Much of this site is helix surface lined with alanine, leucine and threonine, so it rewards greasy contact. Acidic and basic side chains sit in and around that surface, though, and a charge left without a partner is costly to bury. A binder has to deal with both kinds of chemistry at once. The target is a YdhG-like domain-containing protein from Micrococcaceae, and the binder is a nanobody. Nothing here is measured: the structures are predicted, and the effect of each change is inferred from how a structure prediction model scores the interface.

Target: MSVKQPAMSPSEMPVAEVLSRAPGTRRDEAEQLLALFQEITGLPPVVWAERIIGFGDYEYRYDSGHSGHAPLMAFAPGSAKHTIYLQSDFAVKWPELLGALGPHKASKACLYLGRLSKVNLEALRELLAASYALALTEAGQ
Starting nanobody: DVQLVESGGGLVQPGGSLRLSCAASESISILWTMAWYRQGPGEQRELVAVILPFDDTKYADSVKGRFTISRDNAKNMVYLLMSNLRPEDTAVYYCNRIANRPWGQGTQVTVSS

The two are predicted to dock like this:
């Protein structure tokens, strides 16, 4: 899958290094997301592409026969917004959860959140749970 | 956290059928993701069936076409209908809401000729 996956393999970069880049309240929000993702997945966080905090690791194959790896679910904290990487077409699959979420933008595989204080965290939790469960079944785990 | 109690397991011959039940301590939301897992002796717990928001379902390859997950939100119940059972399906079966921390005791299914 050429556009929905982090570009790189997992690394040994400390998660704290990625979190320390987020200014002010964005760091607190990133820590909230970290805790929520750990709760949903039960997996340790791993840094991908020096900026993406991923959970799980699954192999996928290109039509060419080459393979790659991706986390089952991930987020990237940012200064202007947080990016959450979810199963493709999540907004089409779960429109009611998106409708309950509060302010956001969505693409095919990315959810963008501004301020977490404006987000319905229960809706976010259920969206993450559904995406993670789907990822597990797609990965054969 | 919701408490979940599994039941309906037992001894069955290969090719047989069994329906497992999972009673929830509170009303089940149509928006919740619920799942059945199983764990054979000395094995890791594995996901076998998932019911996603608004009742879309997904299954592990090993059980596709043989198992059906469903729920009755009015009765606070999740079900796993297992058909054409095989000895390899022998395991303790667990029901859970995704991210719910406490696992129940499970229910034993034994498929023996």

Numbering runs sequentially along each chain, not by an antibody scheme. In the starting model, three binder loops share the work. In CDR1, Leu31 rests on the target's Leu97 and Thr33 on its Ala130. In CDR2, Val50 touches Thr137, Leu52 touches Ala130, Pro53 sits against Trp94 and Ala130, Phe54 lies on Glu96, and Lys58 reaches Leu134 and Thr137. In CDR3, Arg97 forms a salt bridge with Glu126, Ile98 nestles against Ala129 and Ala133, and Ala99 meets Ile40. Leu47, from the framework, adds a contact with Leu136.

The first step is V50Q, in CDR2. The modelled interface deteriorates badly, and the parent stays as it was. Val50 gives the parent a small greasy contact with the target's Thr137. With Gln50 the model no longer settles on a placement, so there are no new contacts to read. A likely reason is that a longer, polar amide is a poor substitute for a compact nonpolar side chain here.

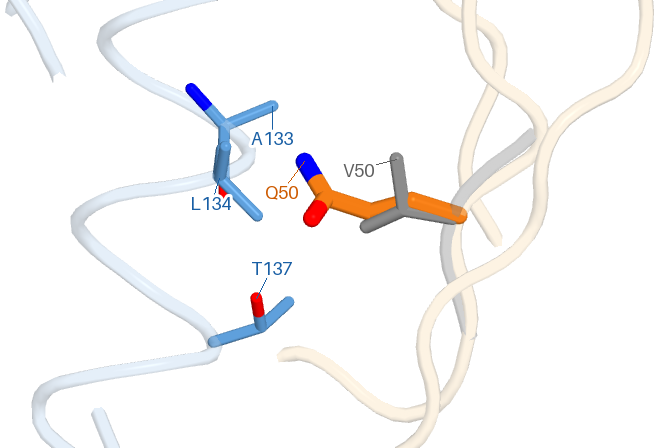
Close-up of V50Q laid onto the parent's pose, with the old side chain in gray, the new one in orange and the target's Ala133, Leu134 and Thr137 in blue. These views use one predicted model apiece and draw its polar contacts as dashes; some don't hold up in repeat predictions, and the text doesn't count them.

Next comes L52F, also in CDR2. The modelled interface improves, and Phe52 is carried forward. Leu52 touches only the target's Ala130, whereas Phe52 reaches Trp94, Ala130, Ala133 and Leu134. The binder's Val50 loses its contact with Thr137 in exchange. The larger aromatic ring probably helps by covering more of the target's nonpolar surface.

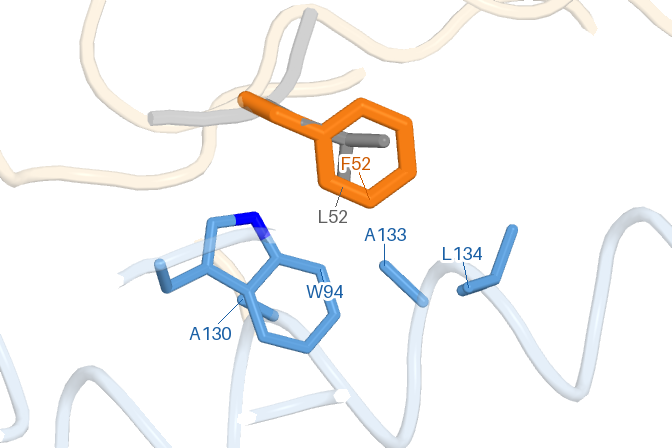
Close-up of L52F with the target's Trp94, Ala130, Ala133 and Leu134.

The step after that is I98Y, in CDR3. The modelled interface deteriorates severely, so Ile98 stays. In the parent, Ile98 sits against two small target residues, Ala129 and Ala133. Tyr98 leaves the model without a dependable pose. Tyr is bulkier than Ile and carries a polar hydroxyl, and either feature could be unwelcome against those alanines.

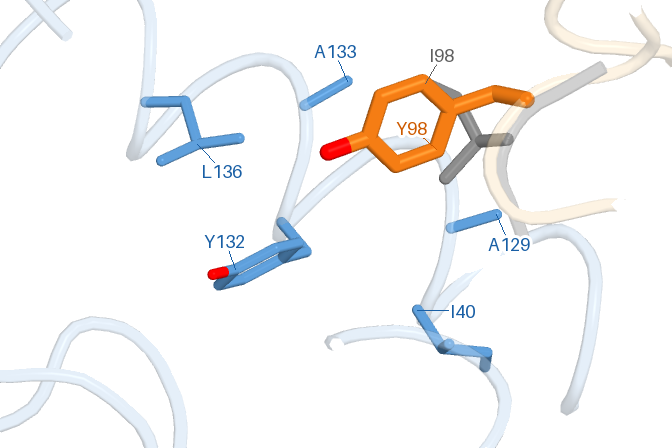
Close-up of I98Y with the target's Ile40, Ala129, Tyr132, Ala133 and Leu136.

Two changes arrive together in the next step: I30R in CDR1 and F54L in CDR2. The modelled interface improves, and both join the parent. Ile30 has no steady target contact, while Arg30 forms a salt bridge with the target's Glu96. Phe54 lies on that same Glu96, and Leu54 hardly reaches it. Nearby, the binder's Leu31 gains contact with Glu96, and Pro53 lets go of Ala130. Pairing opposite charges is a plausible source of the gain, but the two changes are never tested apart, so neither can claim it.

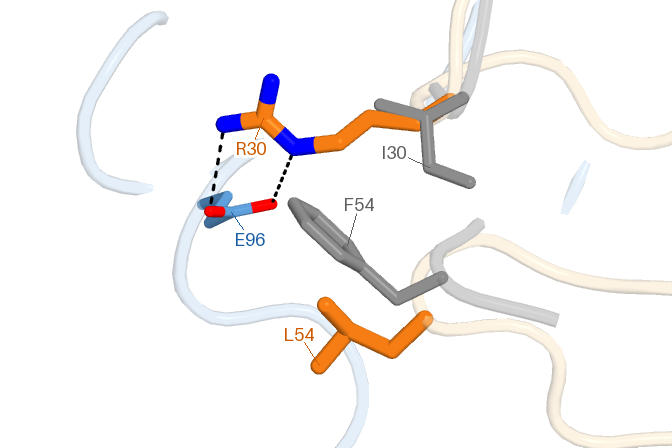
Close-up of I30R and F54L with the target's Glu96.

L31V trims a CDR1 side chain. The modelled interface stays about level, and the parent keeps Leu31. Both Leu31 and Val31 touch the target's Glu96 and Leu97, so the slightly smaller nonpolar side chain seems to do the same job.

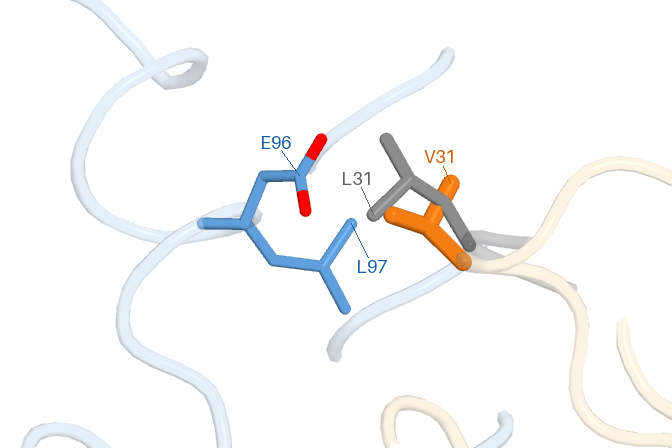
Close-up of L31V with the target's Glu96 and Leu97.

The following step pairs T33E in CDR1 with R101Y in CDR3. The modelled interface deteriorates drastically, and neither change is kept. In the parent, Thr33 rests on the target's Ala130, and the side chain of Arg101 hydrogen-bonds to the backbone of Ile40. The variant has no trustworthy pose in which to look for replacements. Glu33 would put a larger, charged group beside an alanine, and Tyr101 removes a positive charge; the pair cannot show which matters more.

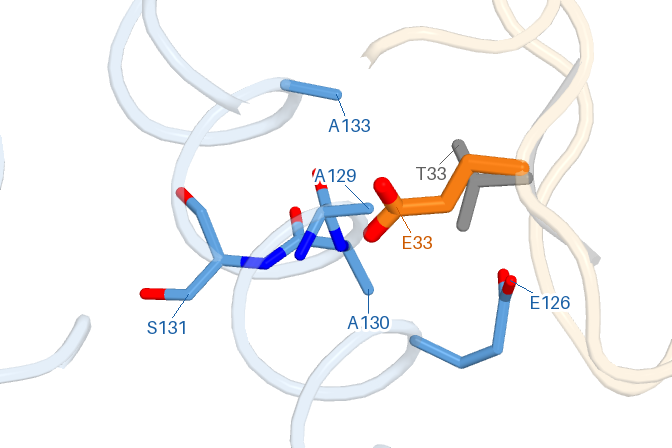
Close-up of T33E laid onto the parent's pose, with the target's Glu126, Ala129, Ala130, Ser131 and Ala133.

A99G removes a single methyl group from CDR3. The modelled interface improves, and Gly99 is carried forward. By this stage the backbone of Ala99 hydrogen-bonds to the target's Arg125, and the backbone of Gly99 does the same. The listed contacts therefore don't explain the gain. Glycine's smaller size may ease the fit, but that is only a guess.

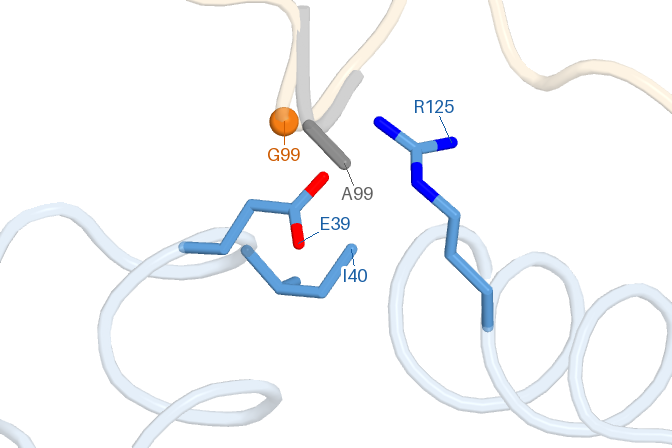
Close-up of A99G with the target's Glu39, Ile40 and Arg125.

Then F52L in CDR2 is combined with G99I in CDR3. The modelled interface deteriorates, and the parent is unchanged. Leu52 keeps only Ala130 out of Phe52's four target contacts. Ile99 touches Ile40, but the backbone hydrogen bond from position 99 to Arg125 disappears. There are gains too: Pro53 touches Ala130, and Asn100 contacts Glu39, including a backbone-to-backbone hydrogen bond. These additions don't make up for the loss. On this evidence alone, the blame can't be divided between the two changes.

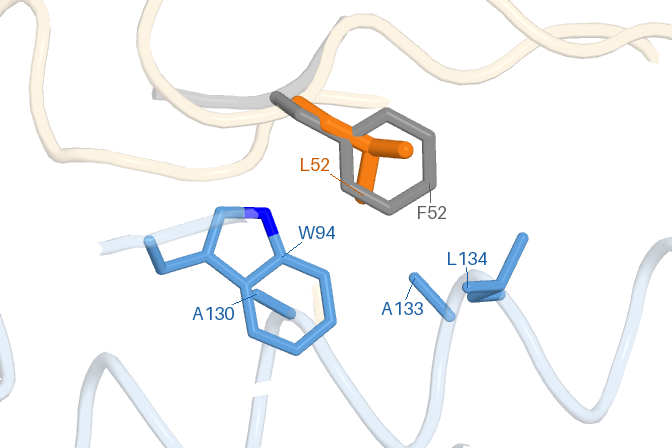
Close-up of F52L from the pair F52L and G99I, with the target's Trp94, Ala130, Ala133 and Leu134.

Y59F takes a hydroxyl off a CDR2 side chain. The modelled interface barely moves, and Tyr59 remains in the parent. Neither Tyr59 nor Phe59 has a steady contact with the target, which probably accounts for the indifference.

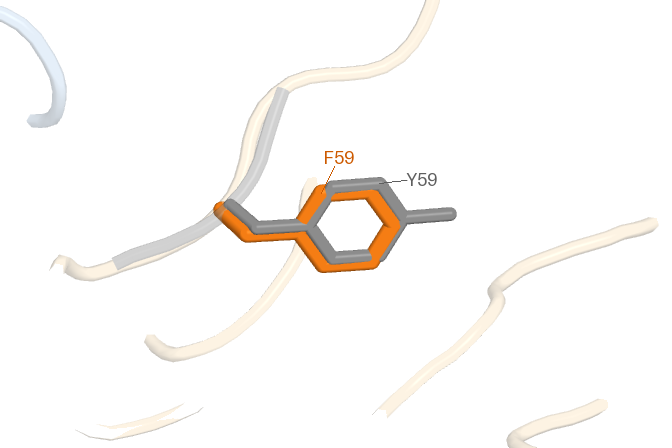
Close-up of Y59F, with no target residue close enough to be drawn.

Now F52L is tried by itself. The modelled interface stays about the same, and the parent keeps Phe52. Leu52 again holds only the target's Ala130, giving up Trp94, Ala133 and Leu134. Meanwhile Thr33 picks up Ala129 and Pro53 picks up Ala130, which may compensate. This helps in reading the earlier pair: Leu52 alone costs little, so the loss there more likely comes from Ile99, or from the two changes acting together. It also shows that the advantage Phe52 had when it first appeared is not clear in the current parent.

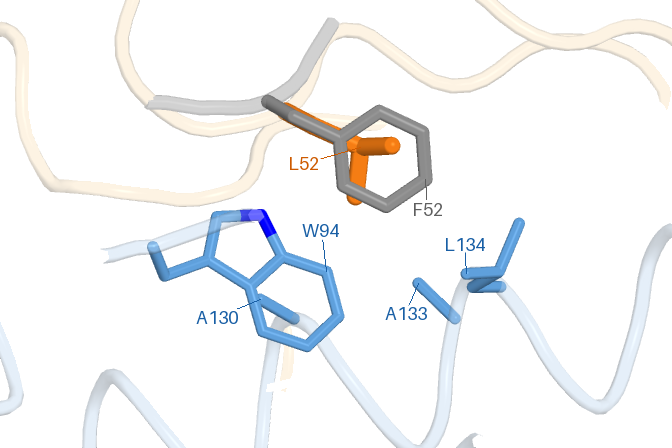
Close-up of F52L alone, with the target's Trp94, Ala130, Ala133 and Leu134.

L31F puts an aromatic ring at position 31 in CDR1. The modelled interface shows no real change, and Leu31 is retained. Phe31 touches Glu96 and Leu97 on the target, just as Leu31 does. The extra size adds no new contact partner, which fits the flat result.

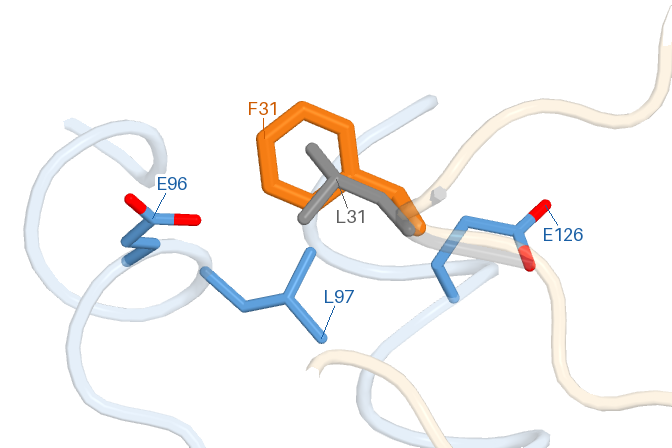
Close-up of L31F with the target's Glu96, Leu97 and Glu126.

The next step joins F52K in CDR2 to G99L in CDR3. The modelled interface deteriorates heavily, and the parent stands. Phe52 covers Trp94, Ala130, Ala133 and Leu134, and the backbone of Gly99 hydrogen-bonds to Arg125. The model offers no reliable pose to show what becomes of either. Lys52 would set a positive charge among mostly nonpolar target residues, and Leu99 is much bulkier than Gly99. Both are plausible problems, and they are not separated.

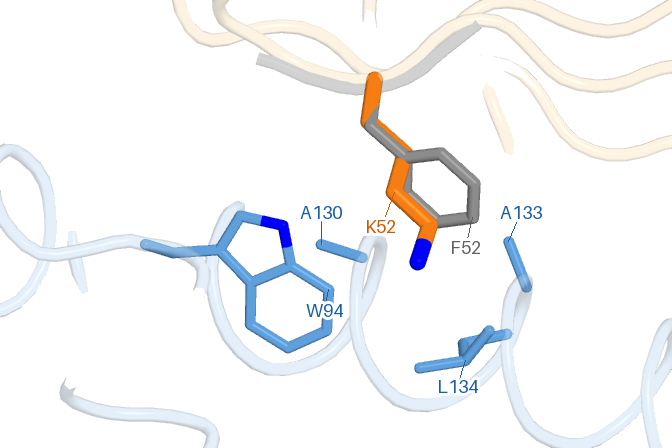
Close-up of F52K laid onto the parent's pose, with the target's Trp94, Ala130, Ala133 and Leu134.

Y59H revisits the CDR2 position that has no steady contact. The modelled interface remains essentially unchanged, so Tyr59 stays. His59 only grazes the target's Gln141. With Phe59 and His59 both neutral, this position appears to sit too far from the action to matter much.

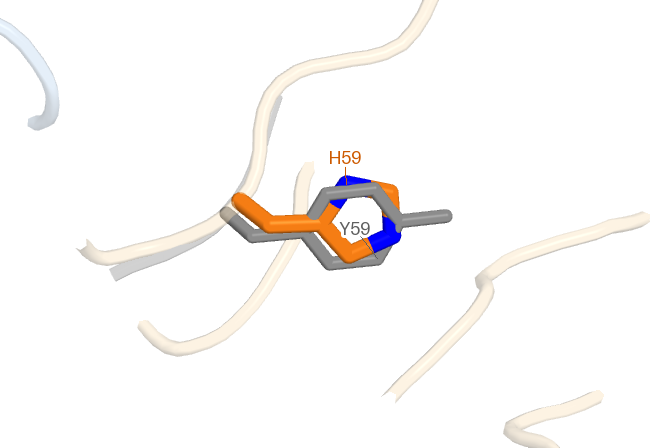
Close-up of Y59H, with no target residue close enough to be drawn.

W32Y in CDR1 comes together with V50Q in CDR2. The modelled interface deteriorates steeply, and both changes are dropped. In the parent, Trp32 lies against the target's Glu126, while Val50 makes only slight contact with Ala133 and Thr137. No confident placement emerges for the pair. V50Q was already very damaging alone in an earlier parent, so it may be enough to explain this result. What W32Y does by itself remains unknown.

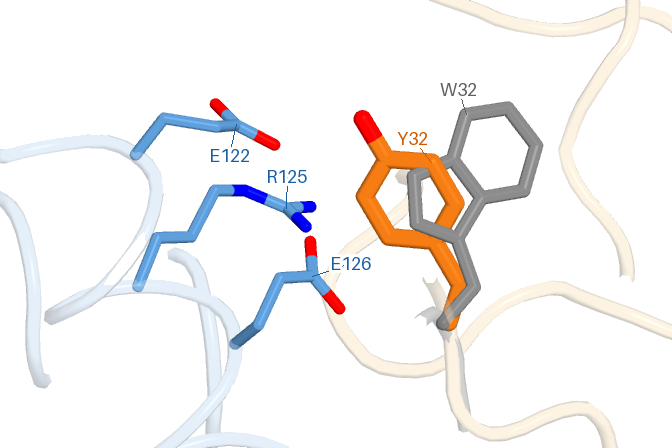
Close-up of W32Y laid onto the parent's pose, with the target's Glu122, Arg125 and Glu126.

T33L in CDR1 is paired with F52L in CDR2. The modelled interface deteriorates dramatically, and the parent is kept. Thr33 sits on the target's Ala130, and Phe52 spans Trp94, Ala130, Ala133 and Leu134; the variant's pose is too uncertain to compare. Because F52L alone is neutral in this same parent, suspicion falls on Leu33 or on the combination. Leu33 is uncharged but larger than Thr33, so bulk beside Ala130 may be the difficulty.

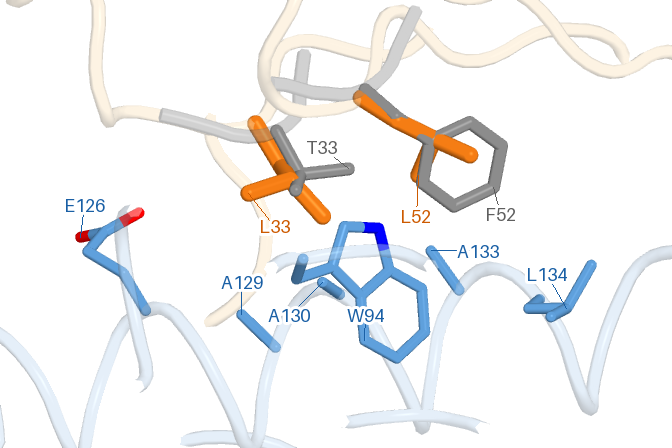
Close-up of T33L and F52L with the target's Trp94, Glu126, Ala129, Ala130, Ala133 and Leu134.

L31N swaps a greasy CDR1 side chain for a polar one. The modelled interface holds steady, and Leu31 stays in the parent. Asn31 keeps the contact with the target's Leu97 but loses the one with Glu96. Since Val, Phe and Asn all come out level with Leu, this position seems undemanding.

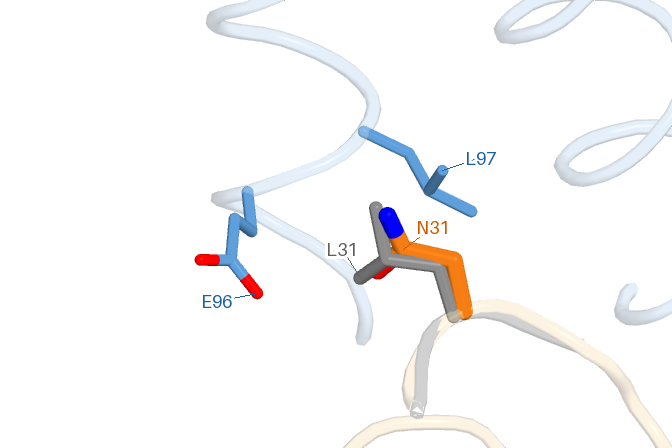
Close-up of L31N with the target's Glu96 and Leu97.

The best design overall is therefore the parent that carries I30R, L52F, F54L and A99G. Its modelled interface is far better than that of the starting nanobody, and its predicted pose is confident.

Final nanobody: DVQLVESGGGLVQPGGSLRLSCAASESISRLWTMAWYRQGPGEQRELVAVIFPLDDTKYADSVKGRFTISRDNAKNMVYLLMSNLRPEDTAVYYCNRIGNRPWGQGTQVTVSS

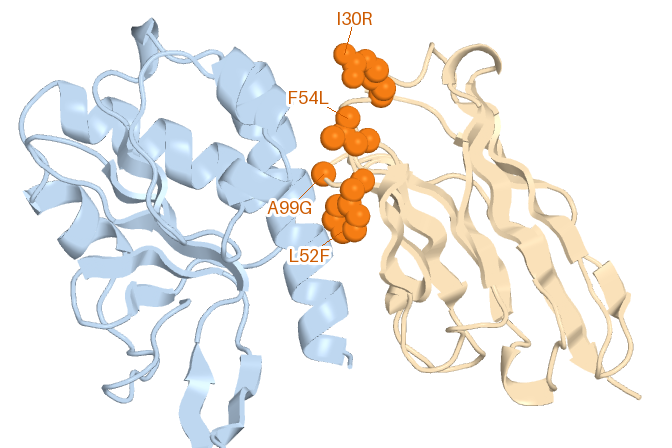
The whole final complex, with the target in pale blue, the binder in pale orange and the side chains that differ from the start shown as orange spheres.

What does this target want from a binder? The predictions favor compact, nonpolar side chains facing the target's alanine-rich helix surface. Ile98, against Ala129 and Ala133, is worth keeping, and Tyr is a poor replacement. Val50 makes only modest contact, yet Gln in its place is heavily penalized. Position 52 favors a nonpolar side chain: Phe covers more surface, but Leu performs about as well in the final design. Lys there looks risky, although it was tested only alongside G99L.

Small residues matter too. Gly is favored at 99, and the larger Ile and Leu both appear in losing pairs. Thr33 also looks worth keeping, since Glu and Leu each accompany a steep loss, though never alone.

At the charged rim, the predictions favor opposite charges: Arg30 facing Glu96, and Arg97 facing Glu126. The Arg30 gain arrived together with F54L, and Arg97 was never varied, so neither contribution is isolated. Trp32 against Glu126 is likewise untested on its own. Positions 31 and 59 tolerate every replacement tried, which makes them the safer places to adjust other properties. The main things to avoid are polar or charged groups against the greasy surface and extra bulk beside the alanines.